# Designing a minibinder against ribonuclease P subunit p14

The target is ribonuclease P protein subunit p14 from Lophotrochozoa, possibly a single domain of it. Ribonuclease P trims the 5′ ends of precursor tRNAs.

Target sequence: MYRRIVSKGKAEYFYLHVTLEFEDFEDVPVDAIKFKTIIVDALQGLFGLAGASIPADILKFHQPKRSAVLRVPSSGFVKLWSSLTLLGTCMGRRCAFRVHQVTPHLMALSANSREWQL

Starting binder, 79 residues: GEEEIKKIYKTFTDMHNEVREIRKKKGKSEKIRIKVLPYLLKAMEILQRIIRSGRKPDEKDIEELKKIFEQMKKILEES

Modelled complex:
Amino acid sequence: MYRRIVSKGKAEYFYLHVTLEFEDFEDVPVDAIKFKTIIVDALQGLFGLAGASIPADILKFHQPKRSAVLRVPSSGFVKLWSSLTLLGTCMGRRCAFRVHQVTPHLMALSANSREWQL
Amino acid sequence: GEEEIKKIYKTFTDMHNEVREIRKKKGKSEKIRIKVLPYLLKAMEILQRIIRSGRKPDEKDIEELKKIFEQMKKILEES
């Protein structure tokens, strides 16, 4: 019953399941703090302070694969996704985000969460 | 319904990953960023409008998205 009330057709947040990949297949250590910094820097690089102020949260982080579940308010969704799409270097290396899934429904990500565990 | 919205998210996910693959091959020039960003923003604004409306996307929006994606892909492949 309560779930129907919360899901009344207007998405408040979006969830993105993403992996940060480096081109040269090197095992680059990236912890959750660095992962967040990379995202904030990408936002700032395209949209300045307005981008950096977007409260993108890491809900789950898998360090060996550099995979994460991100949550962003709907108002920041376009800027976040655009920044992830256009990022090409970080930490002095060529990189790119791979996007596995984007959804306004956290439960859809739960159905796939096993795929990115070791 | 939700099935059509899910298809839209999959389309954007596929576009993101296609842009990623082309950028990996072509490098990270400022020229690519300048040329691609306006199209990317327009596509994402259409997506945001569809999401905020809560309605099934109409055929005109879907056709416009396809045109934007093709133009963006062409720019990336030419650069």

The site spans target helices bearing Leu46, Phe47, Val78, Trp81, Thr85 and Leu86, and strands bearing Phe14, Phe97, Arg98 and Val102. The binder faces it with helices 1 and 2, and all mutations are in the binder. Every structure and outcome here is a computational prediction, and none has been measured in a laboratory.

## Step 1: N17D/R33K

Asn17 in helix 1 hydrogen-bonds to the target's Val99 backbone, and Arg33 in helix 2 grazes target Leu46. Assume N17D/R33K is introduced. Is binding predicted to drop?

Result: No, it is predicted to rise, and both mutations are kept. Lys33 packs against Leu46, while Asp17 makes no steady contact. Binder Leu37 also reaches target Phe47. Helix 2 may sit better on this nonpolar patch, but neither mutation can be credited alone.

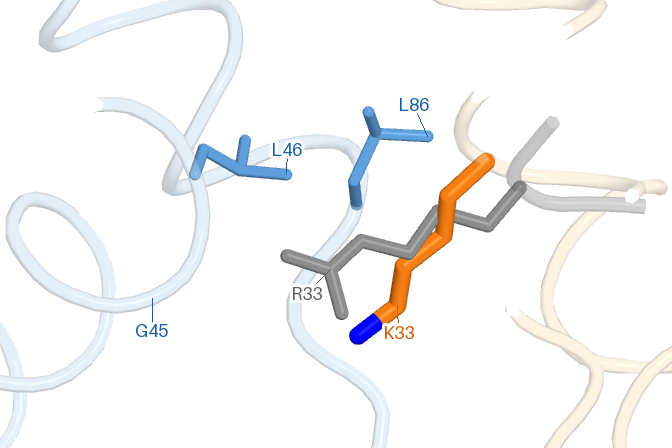
R33K near target Leu46 and Leu86, with the old side chain gray, the new one orange and target residues blue. Only one of the repeated predictions is pictured each time, with dashes for its possible hydrogen bonds; the text goes by what most predictions agree on, which may be fewer bonds.

## Step 2: K33Q/L37Q

In helix 2, Lys33 rests on target Leu46 and Leu37 on target Phe47. If K33Q/L37Q is made, does predicted binding suffer?

Result: Yes, it suffers, and the pair is dropped. No reliable bound arrangement emerges, so new contacts cannot be described. Polar amides probably make poor cover for these hydrophobic residues.

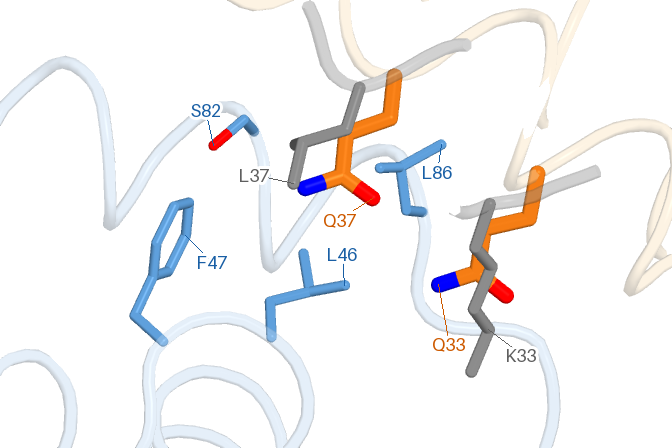
K33Q/L37Q with target Leu46, Phe47 and Leu86.

## Step 3: R52A

Arg52 in helix 2 hydrogen-bonds to target Ser74. Relative to the running best, is R52A expected to raise or lower binding?

Result: Raise it, most likely, so Ala52 stays. It lightly touches target Gly9, Phe14 and Pro104. A small side chain may fit here more easily, offsetting the lost hydrogen bond.

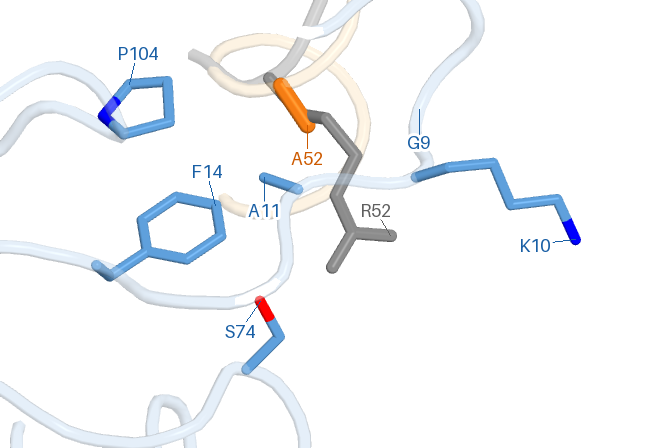
R52A with target Gly9, Phe14, Ser74 and Pro104.

## Step 4: H16Y/L37F

His16 in helix 1 hydrogen-bonds to target Thr85 and the Phe97 backbone. Leu37 lies against target Leu46, Phe47 and Leu86. Assume H16Y/L37F is introduced. Is binding predicted to drop?

Result: No, it is predicted to stay level, and the running best stands. Tyr16 trades the Thr85 bond for packing on Phe97, and Phe37 keeps leucine's partners. The larger rings seem to fit without adding much.

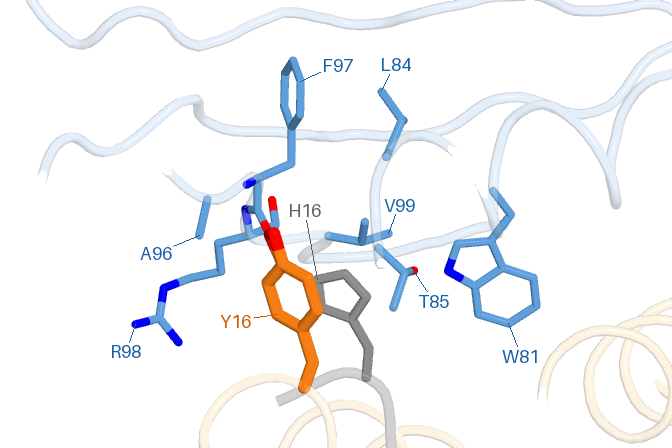
H16Y with target Trp81, Thr85 and Phe97.

## Step 5: K24F

Lys24 in helix 1 hydrogen-bonds through its backbone to target Arg94. If K24F is made, does predicted binding suffer?

Result: No, it holds steady, and Lys24 remains. Phe24 keeps the bond, which needs no particular side chain, and leans on target Glu23 and Arg94. These charged neighbors probably offer a nonpolar ring little.

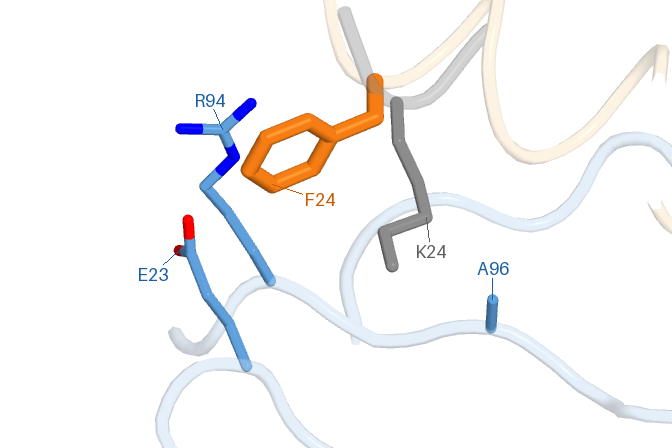
K24F with target Glu23 and Arg94.

## Step 6: L41F/M44S

In helix 2, Leu41 contacts target Phe47 and Val78, and Met44 contacts target Val78 and Trp81. Is L41F/M44S expected to raise or lower binding?

Result: Lower it, most likely, so the pair is discarded. Phe41 keeps both partners, but Ser44 no longer reaches Trp81. That lost hydrophobic cover is a plausible cause, though Phe41 may contribute.

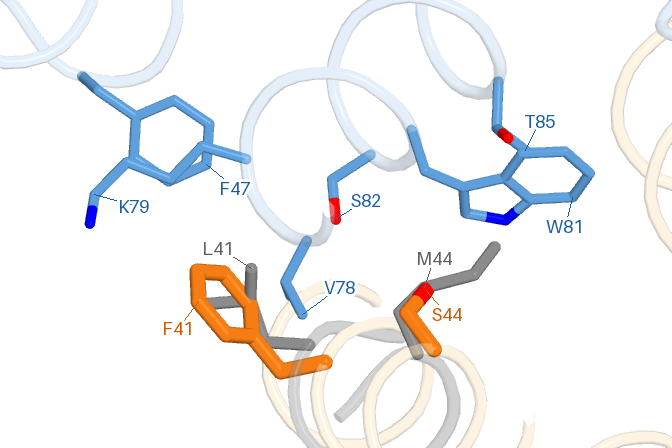
L41F/M44S with target Phe47, Val78 and Trp81.

## Step 7: D17N/R23A

In the running best's helix 1, Asp17 forms a salt bridge with target Arg98. Arg23 touches target Leu86 and hydrogen-bonds to the Thr85 and Leu87 backbones. Assume D17N/R23A is introduced. Is binding predicted to drop?

Result: No, it is predicted to stay level, and neither is adopted. Asn17 only brushes Arg98 and Val99, and Ala23 has no steady partner. The lost polar contacts may be worth little because water can replace them.

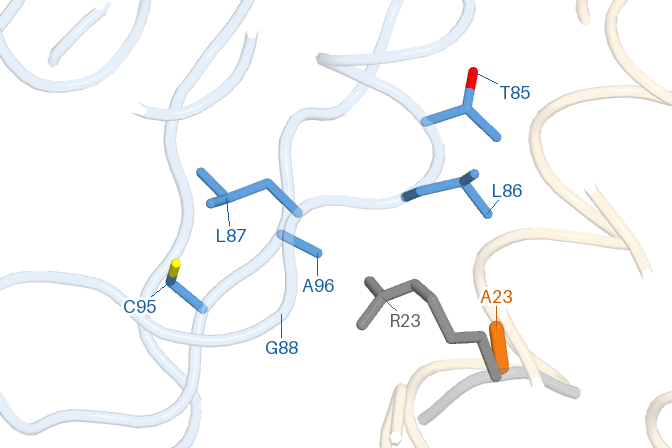
R23A with target Thr85, Leu86 and Leu87.

## Step 8: E2V/Y9Q

In helix 1, Glu2 has no steady target contact, while Tyr9 lies on target Gln101 and Val102. If E2V/Y9Q is made, does predicted binding suffer?

Result: No, it holds steady, and the running best is unchanged. Val2 also lacks a partner. Gln9 touches Val102 and hydrogen-bonds to its backbone, perhaps compensating for the missing ring.

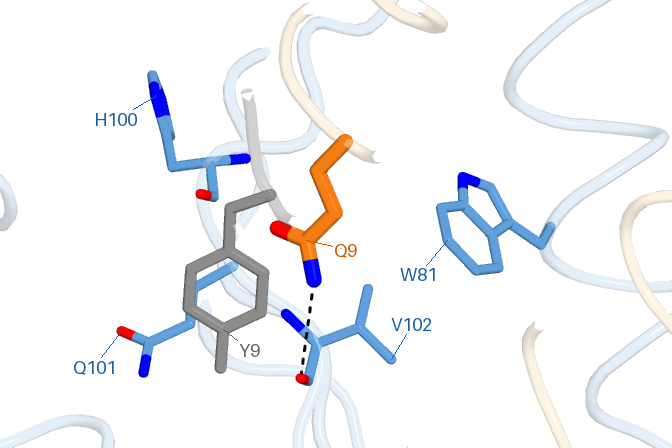
Y9Q with target Gln101 and Val102, the old binder laid onto the new pose.

## Step 9: H16Q/S53A

His16 bonds to target Thr85 and the Phe97 backbone, while Ser53 in helix 2 has no steady target contact. Is H16Q/S53A expected to raise or lower binding?

Result: Raise it, most likely, and both carry forward. Gln16 keeps only the Thr85 contacts, Ala53 has no steady partner, and binder Ala52 settles onto target Phe14. Glutamine's flexibility or alanine's preference for helices could be responsible.

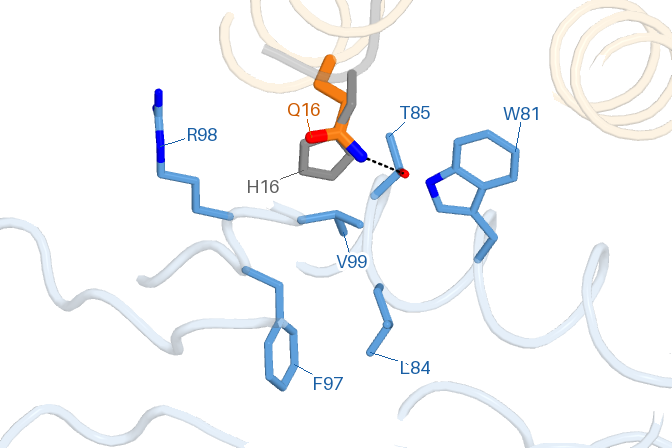
H16Q with target Thr85 and Phe97.

## Step 10: K24E/L40I

Lys24 now just grazes target Arg94. Leu40 in helix 2 packs against target Ser82, Thr85 and Leu86. Assume K24E/L40I is introduced. Is binding predicted to drop?

Result: No, it is predicted to stay level, and neither is kept. Glu24 forms a salt bridge with Arg94, while Ile40 retains only Ser82. Gain and loss may cancel, or both may be minor.

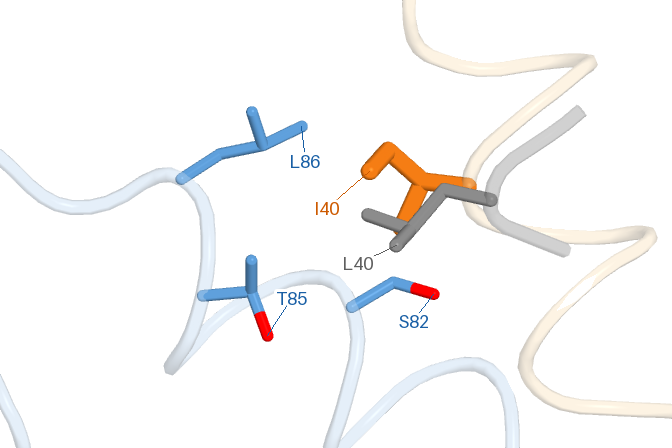
L40I with target Ser82, Thr85 and Leu86.

## Step 11: F12L/R23Y

Phe12 in helix 1 rests on target Trp81. Arg23 contacts target Thr85, Leu86, Leu87 and Arg94. If F12L/R23Y is made, does predicted binding suffer?

Result: Yes, it suffers, and the pair is dropped. Leu12 loses steady contact, and Tyr23 holds only Leu86. Since alanine was tolerated at 23, any harm there probably comes from the ring's bulk more than from lost bonds.

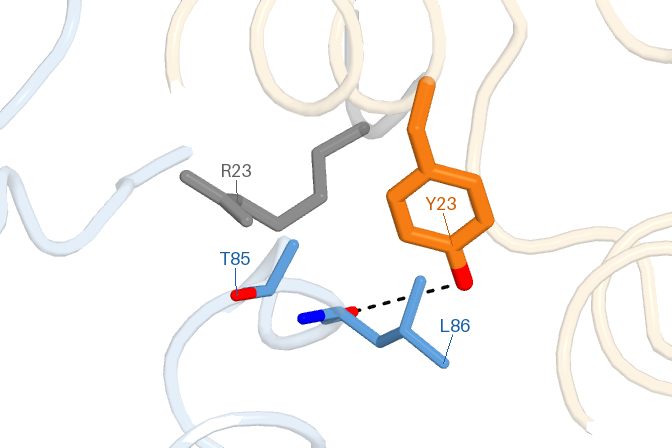
R23Y with target Thr85 and Leu86, the old binder laid onto the new pose.

## Step 12: L37F/L47I

In helix 2, Leu37 touches target Leu46 and Leu86, and Leu47 touches target Trp81. Is L37F/L47I expected to raise or lower binding?

Result: Neither; it likely leaves binding unchanged, so both leucines stay. Phe37 adds target Phe47, Ile47 keeps Trp81, and binder Leu40 loses target Ser82. Both positions seem to accept another hydrophobic shape.

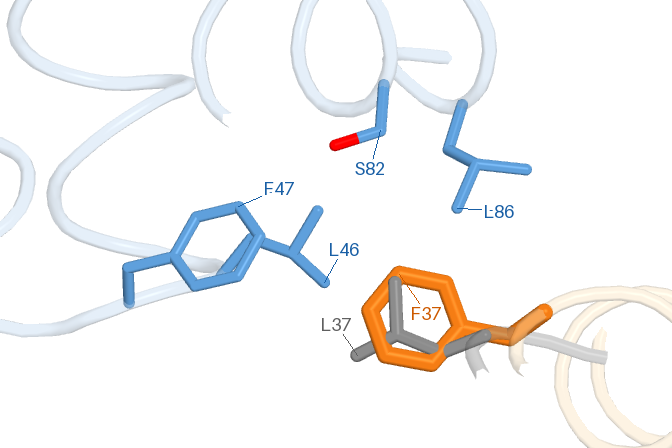
L37F with target Leu46, Phe47 and Leu86.

## Step 13: K24E/M44W

Lys24 grazes target Arg94, and Met44 nestles against target Val78, Trp81 and Ser82. Assume K24E/M44W is introduced. Is binding predicted to drop?

Result: Yes, it is predicted to drop sharply, and the pair is discarded. Glu24 touches Arg94 and Trp44 keeps methionine's partners, but binder Leu40 and Ala52 lose contacts. K24E was tolerated in step 10, so the likelier cause is tryptophan wedging helix 2 away.

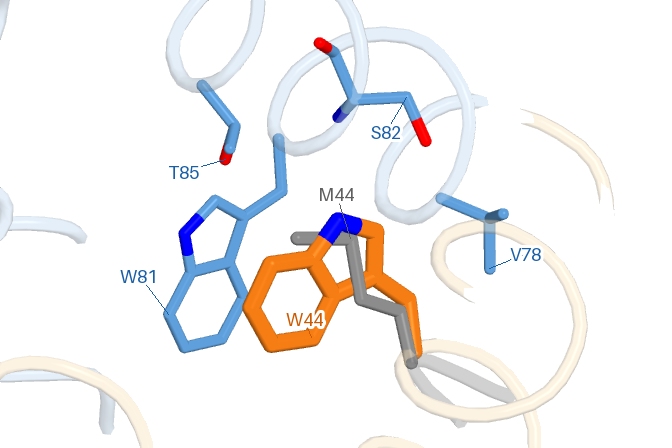
M44W with target Val78, Trp81 and Ser82.

## Step 14: F12L

Phe12 packs against target Trp81. If F12L is made alone, does predicted binding suffer?

Result: No, it improves, and Leu12 is kept. Leucine still touches Trp81. Binder Gln16 exchanges its bond to target Thr85's side chain for bonds to the Thr85 and Phe97 backbones, and binder Tyr9 bonds to the target's Val102 backbone. The smaller residue may let helix 1 seat better, which points to Tyr23 as the problem in step 11.

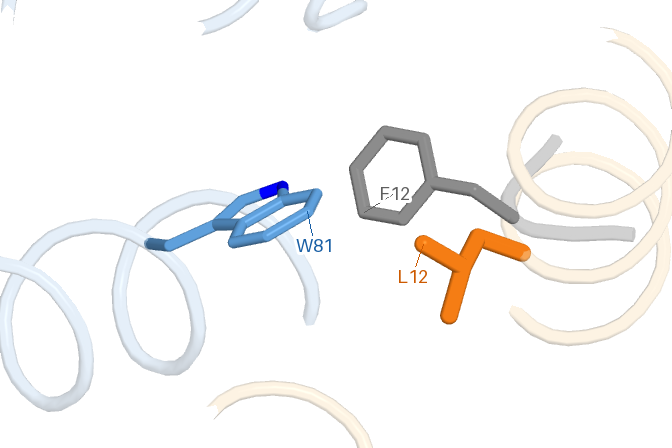
F12L with target Trp81, the old binder laid onto the new pose.

## Step 15: Y9Q

Tyr9 now packs against target Trp81, Gln101 and Val102 and bonds to the Val102 backbone. Is Y9Q expected to raise or lower binding?

Result: Lower it, most likely, so Tyr9 stays. Gln9 only skims Val102, and binder Gln16 loses a bond to target Arg98. Unlike in step 8, the ring being replaced covers Trp81 beside the smaller Leu12, so it may matter more.

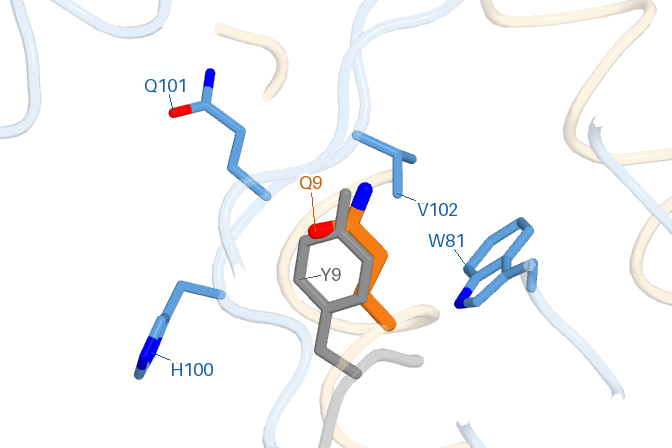
Y9Q with target Trp81, Gln101 and Val102.

## Step 16: L41M/I51L

Leu41 contacts target Phe47 and Val78, and Ile51 in helix 2 contacts target Phe14 and Pro104. Assume L41M/I51L is introduced. Is binding predicted to drop?

Result: No, it is predicted to rise, and both carry forward. Met41 keeps the same partners, while Leu51 swaps Pro104 for target Val102. A closer hydrophobic fit is plausible, though the two effects cannot be separated.

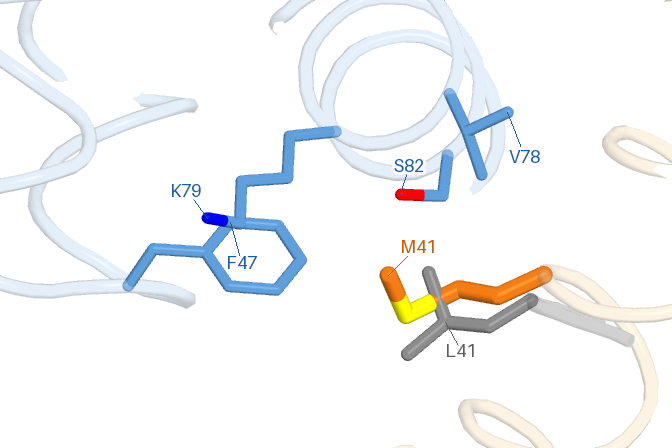
L41M with target Phe47 and Val78.

## Step 17: M44G/A53V

Met44 packs against target Val78, Trp81 and Ser82, and Ala53 brushes target Gly9. If M44G/A53V is made, does predicted binding suffer?

Result: Yes, it suffers greatly, and the pair is dropped. Gly44 scarcely reaches target Phe77, Val78 and Trp81, and Val53 grazes target Lys8. Binder Tyr9 loses Trp81, and binder Gln16 loses both backbone bonds. Glycine probably leaves a cavity and loosens the helix.

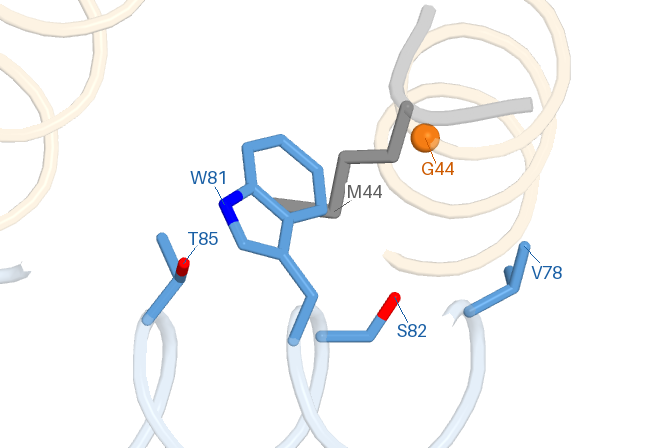
M44G with target Val78, Trp81 and Ser82.

## Step 18: M44G/A52R

Met44 has the same partners. Ala52 lies on target Gly9 and Phe14, with a backbone hydrogen bond to Gly9. Is M44G/A52R expected to raise or lower binding?

Result: Lower it, most likely, so neither is kept. Gly44 again makes only faint contact, and Arg52 keeps Phe14 but bonds to the target's Ala11 backbone in place of Gly9. Glycine is the shared suspect, though the contacts do not clearly explain why this drop is smaller than in step 17.

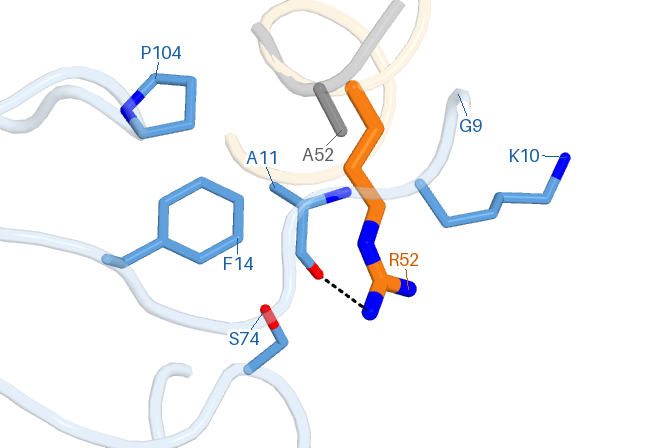
A52R with target Gly9, Ala11 and Phe14.

## The best design

The step 16 design is the overall best, carrying F12L/H16Q/N17D/R33K/L41M/I51L/R52A/S53A. Its interface is modelled with confidence, and it is predicted to bind far better than the starting binder.

Final binder: GEEEIKKIYKTLTDMQDEVREIRKKKGKSEKIKIKVLPYLMKAMEILQRILAAGRKPDEKDIEELKKIFEQMKKILEES

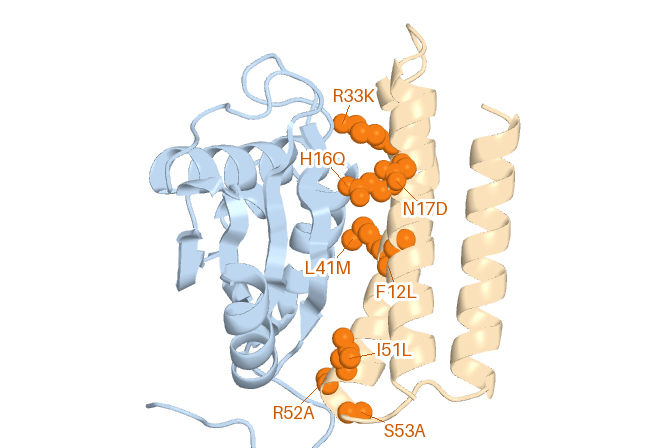
The final complex, with the target pale blue, the binder pale orange and side chains that differ from the start as orange spheres.

## What this target wants

The predictions favor medium-sized hydrophobic side chains around target Trp81, supplied by binder Leu12, Met44 and Leu47, with Tyr9's ring alongside. Position 44 looks the most sensitive, since every design with serine, glycine or tryptophan there fares worse, although each carries a second mutation.

Along helix 2, the models favor nonpolar residues at 37, 40 and 41 over target Leu46, Phe47, Val78 and Leu86. Near target Phe14, the best design has leucine at 51 and a small alanine at 52. On helix 1, Gln16 supplies hydrogen bonds to the target's Thr85 and Phe97 backbones, while salt bridges from 17 and 24 appear optional.

The predictions argue against glutamines at 33 and 37 together, tyrosine at 23, arginine at 52, and glutamine at 9 once Leu12 is present.